# Side-chain changes in a minibinder against a LysR-family regulator

A tryptophan near the C-terminus of the target offers a broad aromatic surface to both helices of a 70-residue minibinder. The target is a LysR-family DNA-binding transcriptional regulator from Actinomycetes, possibly a single domain of it. All structures and effects here are computed, and none is measured in the laboratory.

Target sequence: MNLRQLQYFVTVVEEGSFTRAAQRLYVAQPSLSKQLAALEKELGGPLLERLPRGVRLTPSGRAFLPDARATVLSAERARRSARMTHDLTGGELEIATLFSIAIGLLPDSIRALRTRHPGILVSLREYVHREQLEDDVRSGVSDIAIGPKPRTWDGPVTSLGWEEFVVLLPEGDPLLRTTGRVELSDLADRRWVLPDPSAGMAPLVVAACRDAGFVPQPAVRSAQVEALARFAACGLGPTLLPDNVIPGDLRHLVRRLRRPLARELAAYTRMTWSPVASAFLDELWDPRAAARPANAFVPG

Starting binder: MEEVIQKLEFYLETMDNAVKELEQFLKWIRKNASLMPEKEAKEAVKRQVSLNIRRAEKILKFIEEELEKL

A model of the two together, with the target as the first chain:
């Protein structure tokens, strides 16, 4: 059993396809299959099943995956740590985060880090769901996670403040004639631009509408945060988005909720902050970050 | 006056949260230092404490700015 075999296995699982995994790894698909067959033979049985539409983990594969992933990531961390034995003159920072956070929170902090430490290469690993983000970081993925504050975490956690959601209204909506906060229930009869159920913020949006006494009826669904904003603006219905992802040219269509919808964001890591993660946290952390809004609805 | 008091209360809460983070880290490192080389564990403690010092300095700076509004 070797590190290449583990990397191949993990990549096939991530891609859901031998062909896409081989492309990502820059190897011939038969070579990838051969290495995985050798791994399976050594372990006494198949880890994967080929299906007409992809691959599936066997019970053994499901049991093996967490430690296989952790082993690959620990080897990458060891290589990274050996390169960073001194200071911040070079190196790499990998940030694990959600798509909406990468757009709304990180650009300015990454720019500030790069200005202070121009030799650091920054890469993002982006997730749809907070649970997968937390699971991967628990297994050793990335130097720092930026996401919703975990309910429980065995390692360092730093609060980054609270992120408020706002309503984006279509051009010409009568509620745009008021300048104050809006009641979410006043939008109950609208057709909505909603996140696709696969999107990590979809449960928050649905929960907020249920708290306001209605189930939102879709006009359009999308998994893409920026697409939700554009669909709403062009007249397809209202949507709920984090305030910090709203395009600048659409700010005039934003209304705040009378009962705020918010979530706490945090930075966290599995064991300890790496030197580059610590430097980044210095740029990201701001004691003026928004407090929890009074009487906010905070979905779980 | 009320806005200044509310901001000072917020900064005190932020300071309390930073102390709690350091306490959690010290519990964690006490349990887990044996899982890493001694030199790495010492550097991790130095980094975490240095982070908390810099946070306290930022908080104090903003507290001073709020007091100047009075």
């Amino acid at each position: 059993m070797n590190l290449r075999q583990l990397q191949y296995f993990v990549t096939v699982v991530e891609e859901g396809s031998f062909t896409r995994a081989a492309q990502r790894l820059y190897v011939a698909q038969p070579s990838l299959s051969k290495q995985l067959a050798a791994l399976e033979k050594e372990l006494g049985g198949p880890l994967l099943e080929r299906l007409p539409r992809g691959v599936r983990l066997t019970p053994s594969g499901r049991a093996f995956l967490p430690d296989a992933r952790a082993t690959v990531l620990s080897a990458e961390r060891a290589r990274r740590s050996a390169r960073m034995t001194h200071d911040l003159t070079g190196g790499e920072l990998e940030i694990a985060t959600l798509f909406s956070i990468a757009i709304g929170l990180l650009p300015d902090s990454i720019r500030a880090l790069r200005t202070r430490h121009p030799g650091i290469l920054v890469s993002l690993r982006e997730y749809v769901h907070r649970e997968q983000l937390e699971d991967d970081v628990r297994s050793g993925v990335s130097d720092i996670a930026i996401g919703p504050k975990p309910r429980t975490w065995d390692g360092p956690v730093t609060s980054l403040g609270w992120e408020e959601f706002v309503v984006l209204l279509p051009e010409g909506d009568p509620l745009l004639r008021t300048t104050g906060r809006v009641e979410l229930s006043d939008l109950a009869d609208r057709r909505w631009v909603l996140p696709d159920p696969s999107a990590g913020m979809a449960p928050l949006v649905v929960a907020a509408c249920r708290d306001a006494g209605f189930v939102p009826q879709p006009a359009v669904r999308s998994a893409q945060v920026e697409a939700l904003a554009r669909f709403a603006a062009c007249g397809l219905g209202p949507t709920l988005l984090p305030d910090n992802v709203i395009p600048g040219d659409l700010r005039h269509l934003v209304r705040r909720l009378r009962r705020p919808l918010a979530r706490e964001l945090a930075a966290y890591t599995r064991m300890t902050w790496s030197p580059v993660a610590s430097a980044f946290l210095d740029e990201l952390w701001d004691p003026r970050a928004a407090a929890r809004p009074a009487n906010a609805f905070v979905p779980g | 006056m009320e806005e200044v008091i509310q901001k000072l209360e917020f900064y005190l809460e932020t300071m309390d949260n930073a102390v709690k983070e350091l306490e959690q880290f010290l519990k964690w490192i006490r349990k887990n230092a044996s899982l890493m080389p001694e030199k790495e564990a010492k550097e991790a403690v130095k980094r975490q404490v240095s982070l908390n010092i810099r946070r306290a300095e930022k908080i104090l700076k903003f507290i001073e700015e709020e007091l100047e509004k009075l």

This tryptophan, Trp285, belongs to a site that also spans target residues 154–159 and much of 270–291. Each mutant is built on and compared with the template, the best binder up to that point.

## Arg47Lys

Arg47Lys makes the modelled interface deteriorate sharply. In helix 2 of the binder, Arg47 hydrogen-bonds to the backbone of target Trp273 and lies against Ser274 and Pro275. Lysine keeps the charge, but the mutant cannot be placed reliably, so charge alone appears insufficient.

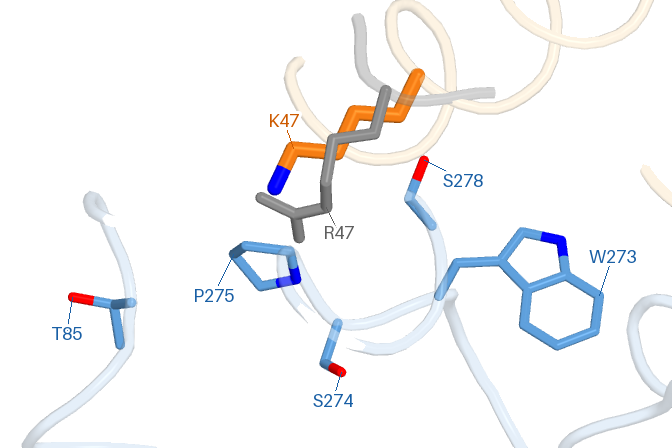
Arg47Lys near target Trp273, Ser274 and Pro275, with the old side chain gray, the new one orange and target residues blue. Each close-up shows one of several predicted models, with close polar atoms joined by dashes; a bond that most other predictions lack is treated as absent in the text.

## Glu21Tyr + Met36Val

With Glu21Tyr + Met36Val, predicted affinity is far lower. Glu21, in helix 1, rests on target Val157 and Thr158, while the binder's loop residue Met36 only grazes target Met271 and Thr272. The mutant's position is uncertain. A bulky ring may fit poorly against the strand, but the two effects cannot be separated.

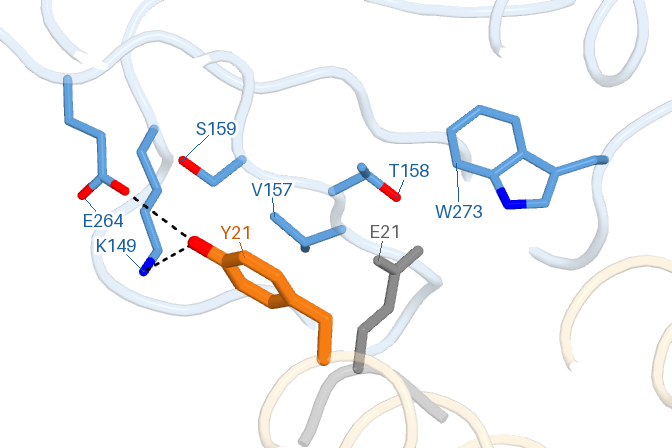
Glu21Tyr beside target Val157, Thr158 and Ser159.

## Phe62Leu

Phe62Leu is predicted to be harmless. Like phenylalanine, leucine covers target Pro287 and Arg288 from helix 2, suggesting that a ring is unnecessary. Binder Trp28 and Lys58 lose hydrogen bonds to the target backbone at no evident cost. The template stays.

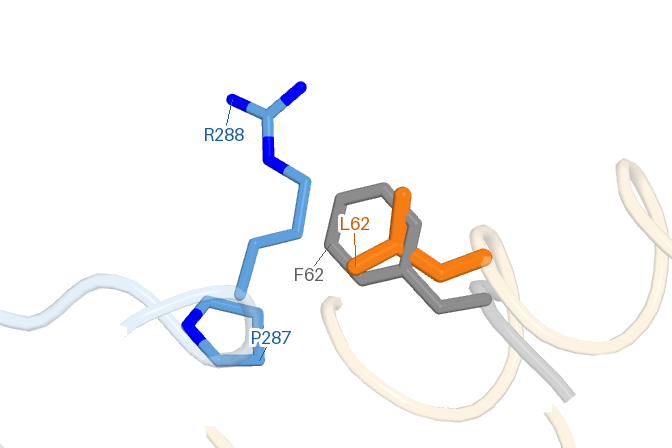
Phe62Leu with target Pro287 and Arg288.

## Ile59Met

The Ile59Met mutant is predicted to bind more weakly. Ile59, in helix 2, leans on target Trp285, and with methionine no dependable binding geometry emerges. A compact, branched side chain may suit the indole better than a long, flexible one.

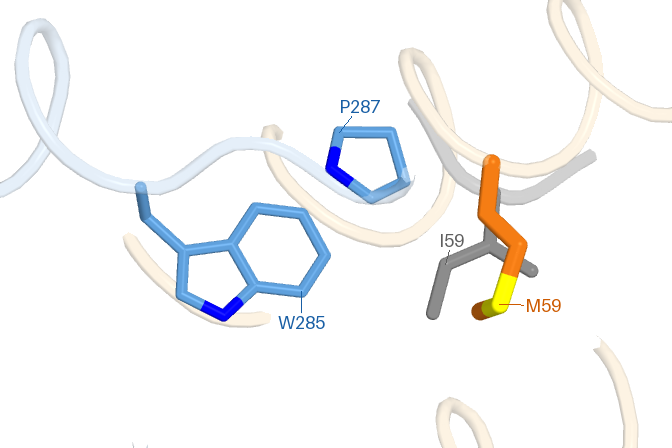
Ile59Met with target Trp285 and Pro287.

## Phe62Tyr

Phe62Tyr leaves predicted affinity about the same and is not retained. Tyrosine preserves the packing against target Pro287 and Arg288 and adds a hydrogen bond to Arg288. Binder Trp28 meanwhile loses its hydrogen bonds to target Asp154 and its contact with Gly155, which may offset any gain.

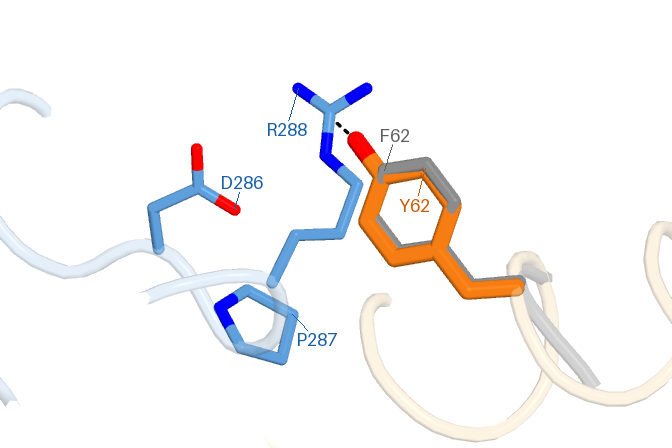
Phe62Tyr beside target Asp286, Pro287 and Arg288.

## Phe10Thr

Phe10Thr has little effect on the modelled interface and is set aside. Phe10, in helix 1, touches target Arg288 and Ala291, whereas threonine makes no lasting contact. Binder Arg47 gains packing against target Trp273 and Ser278. The ring at position 10 seems dispensable.

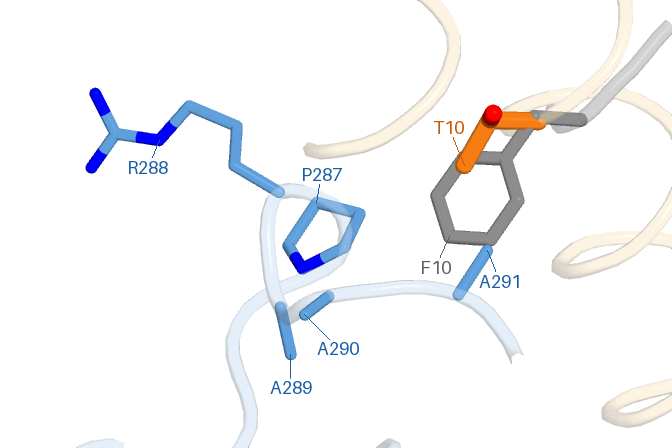
Phe10Thr alongside target residues Pro287 to Ala291.

## Arg47His + Ile59Glu

Arg47His + Ile59Glu is predicted to be very harmful. No convincing complex forms to replace the contacts of Arg47 around target Trp273 or of Ile59 with target Trp285. A carboxylate is probably costly against the nonpolar indole face, although histidine could also be responsible.

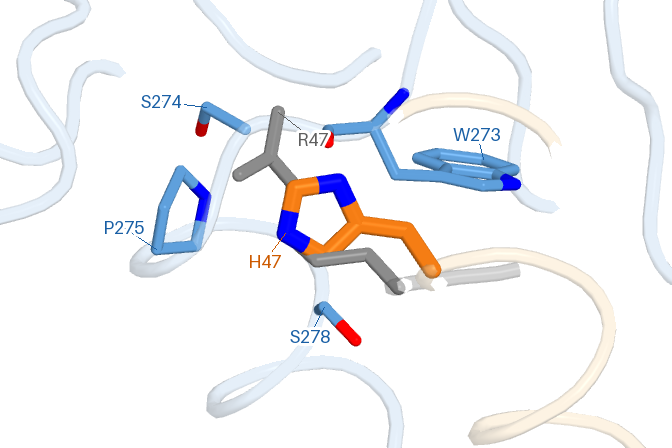
Arg47His near target Trp273, Ser274, Pro275 and Ser278.

## Phe10Tyr + Arg55Gln

With Phe10Tyr + Arg55Gln the modelled interface improves, and this mutant becomes the template. Tyr10 keeps the contact with target Ala291 and trades packing against Arg288 for a hydrogen bond to the Ala289 backbone. In helix 2, Gln55 stays against target Trp285 but lacks the arginine's hydrogen bond and packing with Thr158. Binder Trp28 also loses its bond to the target Asp154 backbone. The new hydroxyl or the removal of a charge beside the indole could help, but neither change is tested alone.

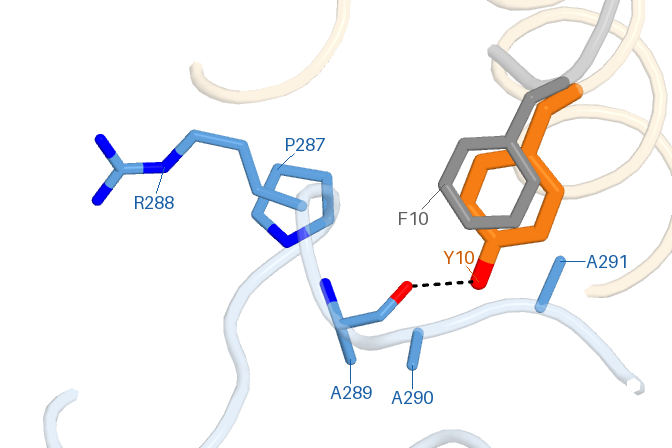
Phe10Tyr with target Arg288, Ala289 and Ala291.

## Arg47Trp

Predicted affinity is much lower with Arg47Trp. Tryptophan still meets target Pro275 and Ser278, but gives up the hydrogen bond to the Trp273 backbone and the contact with Ser274. Binder Trp28 regains its bond to the target Asp154 backbone. The large, rigid ring may be difficult to accommodate here.

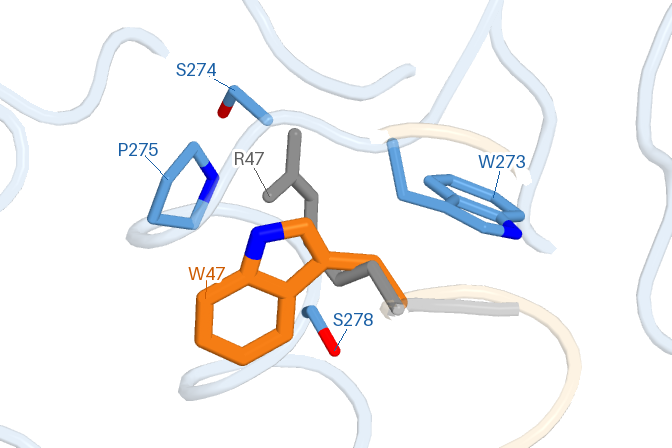
Arg47Trp beside target residues Trp273 to Pro275 and Ser278.

## Gln55Thr

The Gln55Thr mutant is predicted to bind far more weakly, and its placement on the target is unreliable. Glutamine, like arginine before it, extends to target Trp285. Threonine may be too short, and its branching close to the backbone is also less favorable in a helix.

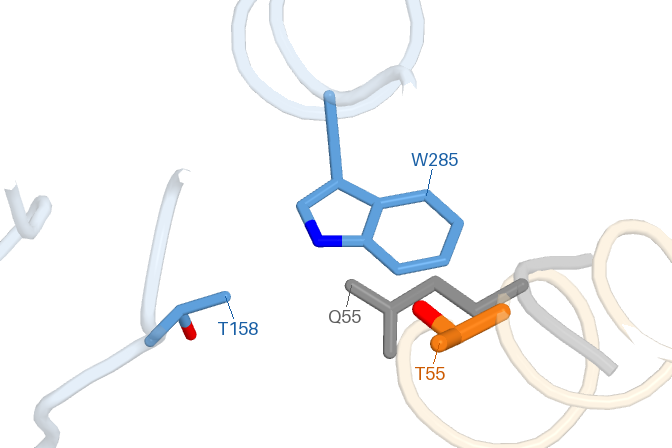
Gln55Thr with target Thr158 and Trp285.

## Tyr10Ile

Tyr10Ile is predicted to be neutral, and tyrosine stays. Isoleucine still touches target Ala291 but cannot hydrogen-bond to the Ala289 backbone, while binder Arg47 picks up a contact with target Trp273. The tyrosine's hydrogen bond therefore seems to contribute little.

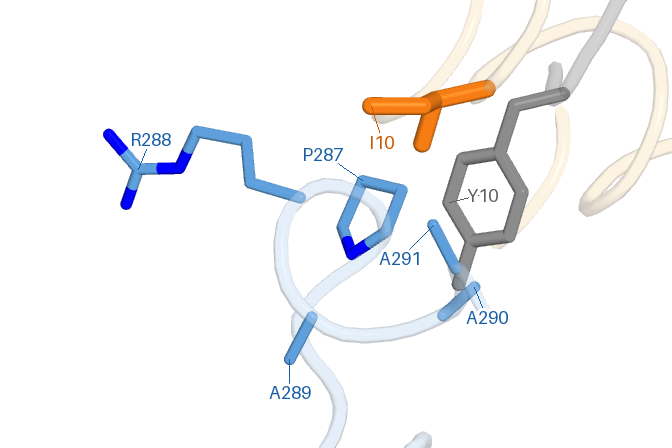
Tyr10Ile near target Ala289 and Ala291.

## Ala18Val

Ala18Val raises predicted affinity and enters the template. Ala18, in helix 1, has no consistent contact with the target, but valine reaches Trp285. Its added methyl groups probably fill a gap beside the indole and bury more nonpolar surface. Binder Arg47 also comes against target Trp273.

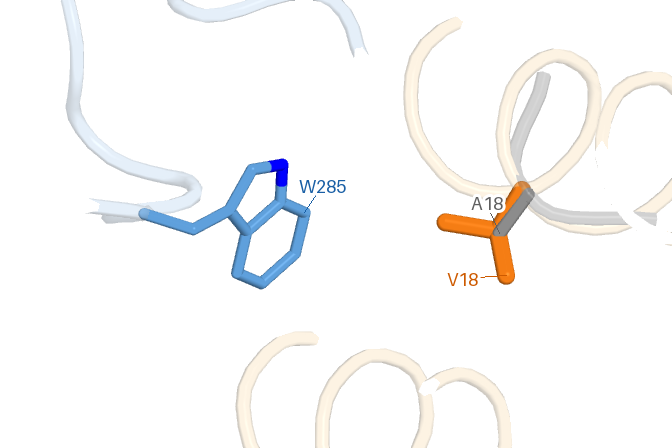
Ala18Val next to target Trp285.

## Leu51Ile

The modelled interface is essentially as good with Leu51Ile, which is not adopted. In this template Leu51, in helix 2, touches target Leu281. Isoleucine also reaches Trp273 and Ser278, while binder Arg47 loses contact with target Ser274. Either aliphatic shape appears to suit this largely nonpolar patch.

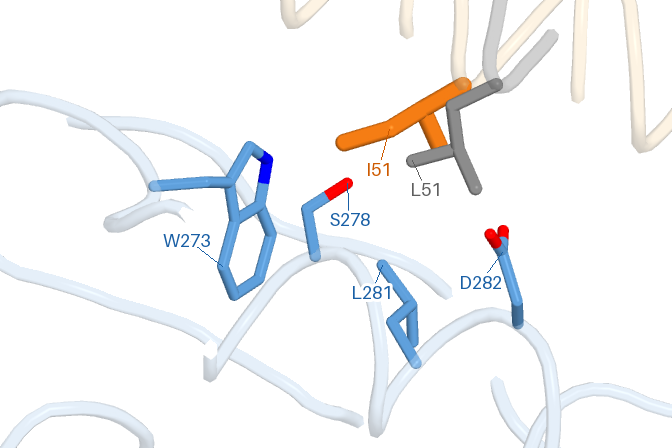
Leu51Ile among target Trp273, Ser278, Leu281 and Asp282.

## Arg47Ala

Arg47Ala is predicted to be helpful and is carried forward. Alanine keeps only the packing against target Trp273, surrendering the backbone hydrogen bond and the contacts with Ser274, Pro275 and Ser278. Helix 1 adjusts: binder Glu21 hydrogen-bonds to target Thr158, Phe25 meets target Pro156, and Trp28 bonds to the target Asp154 backbone again. Contacts of Glu21 with target Val157 and of Trp28 with target Thr272 disappear.

A small side chain may let the binder settle better against the target. On this reading, lysine and tryptophan, tested in earlier templates, forgo arginine's particular fit while remaining bulky.

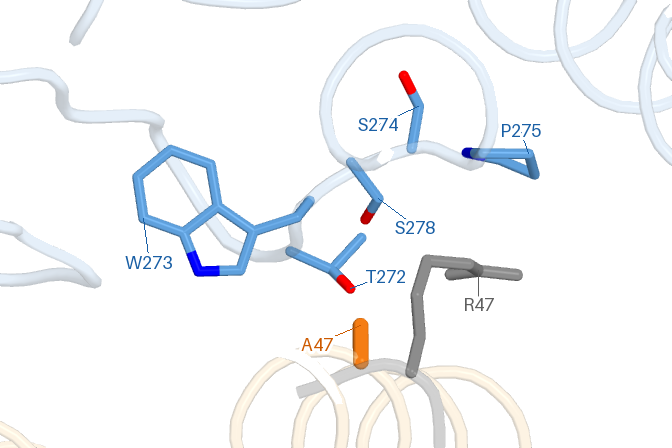
Arg47Ala beside target Thr272, Trp273, Ser274, Pro275 and Ser278.

## Thr14Val

Thr14Val makes no clear difference to predicted affinity, so threonine remains. Both of these similarly shaped residues reach from helix 1 to target Trp285 and Pro287. Shape seems to matter more than the hydroxyl.

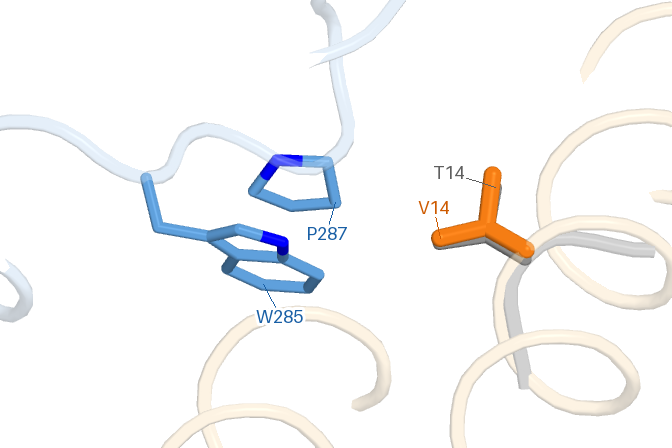
Thr14Val with target Trp285 and Pro287.

## Lys58Ile + Phe62Thr

With Lys58Ile + Phe62Thr, the modelled interface deteriorates. In helix 2, Ile58 retains packing against target Trp285 and Pro287 but cannot make lysine's hydrogen bonds to the Asp282 and Trp285 backbone. Thr62 still touches target Pro287 and Arg288. Binder Tyr11 and Ile59 lose contact with Pro287, and binder Glu65 gains a salt bridge to Arg288. The missing bonds or thinner coverage of the proline could explain the decline, and neither change can be singled out.

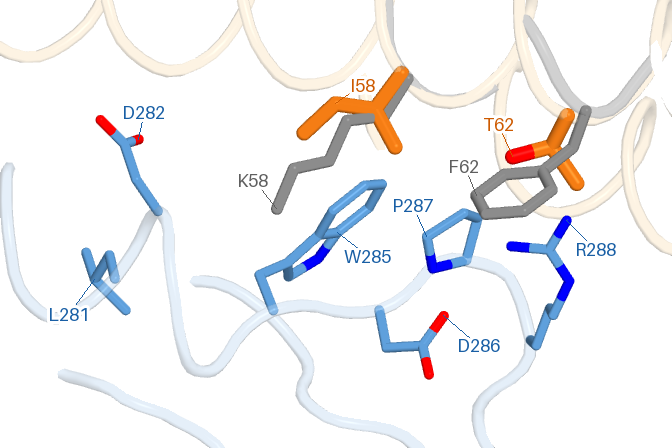
Lys58Ile + Phe62Thr near target Asp282, Trp285, Pro287 and Arg288.

## Gln48Glu

Gln48Glu is predicted to be harmful, although glutamate preserves the hydrogen bond from this helix 2 position to target Trp273. Binder Trp28 loses a hydrogen bond to target Asp154, and Tyr10 gains contact with target Arg288. The cause is unclear, but a charge may be harder to bury here than a neutral amide.

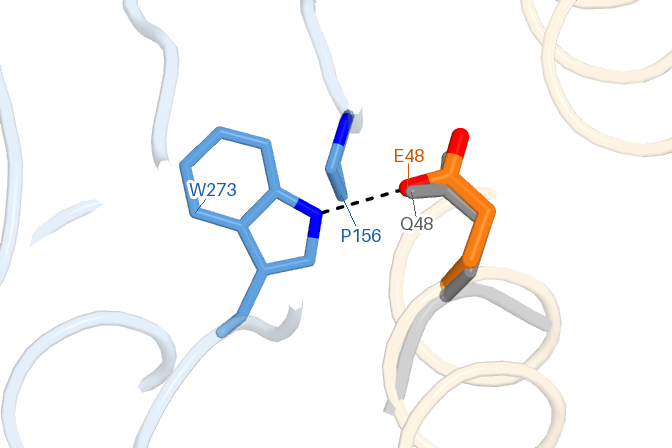
Gln48Glu with target Pro156 and Trp273.

## The resulting binder

The best design carries Phe10Tyr + Ala18Val + Arg47Ala + Arg55Gln. It is predicted to bind far more tightly than the starting binder, and its interface is modelled with confidence.

Final binder: MEEVIQKLEYYLETMDNVVKELEQFLKWIRKNASLMPEKEAKEAVKAQVSLNIRQAEKILKFIEEELEKL

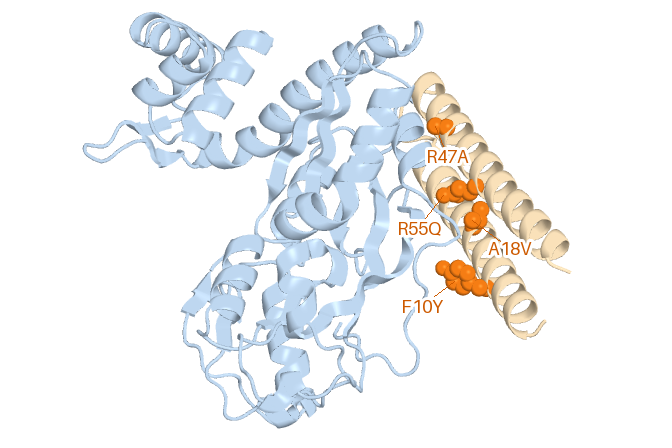
The final complex, with the target pale blue, the binder pale orange and the side chains that differ from the start as orange spheres.

## What the predictions favor

The predictions favor close packing around target Trp285 and Pro287. On the binder, this means threonine or valine at 14, valine at 18, isoleucine at 59 and glutamine at 55, which also hydrogen-bonds to target Thr158 in the final model. Lys58 adds hydrogen bonds to the target backbone. Around target Trp273 and Leu281, the preference is for alanine at 47, neutral glutamine at 48 and leucine or isoleucine at 51.

Binder Glu21, Phe25 and Trp28 hold target residues 154–159, Tyr11 covers target Pro287 and Arg288, and Arg54 pairs with target Asp282, though none is varied alone. Binder position 10 is permissive, and 62 accepts phenylalanine, leucine or tyrosine.

The predictions argue against lysine or tryptophan at binder position 47, glutamate at 48, threonine at 55 and methionine at 59. Glu21Tyr + Met36Val, Arg47His + Ile59Glu and Lys58Ile + Phe62Thr are disfavored as pairs. An extra contact or hydrogen bond does not by itself ensure higher predicted affinity.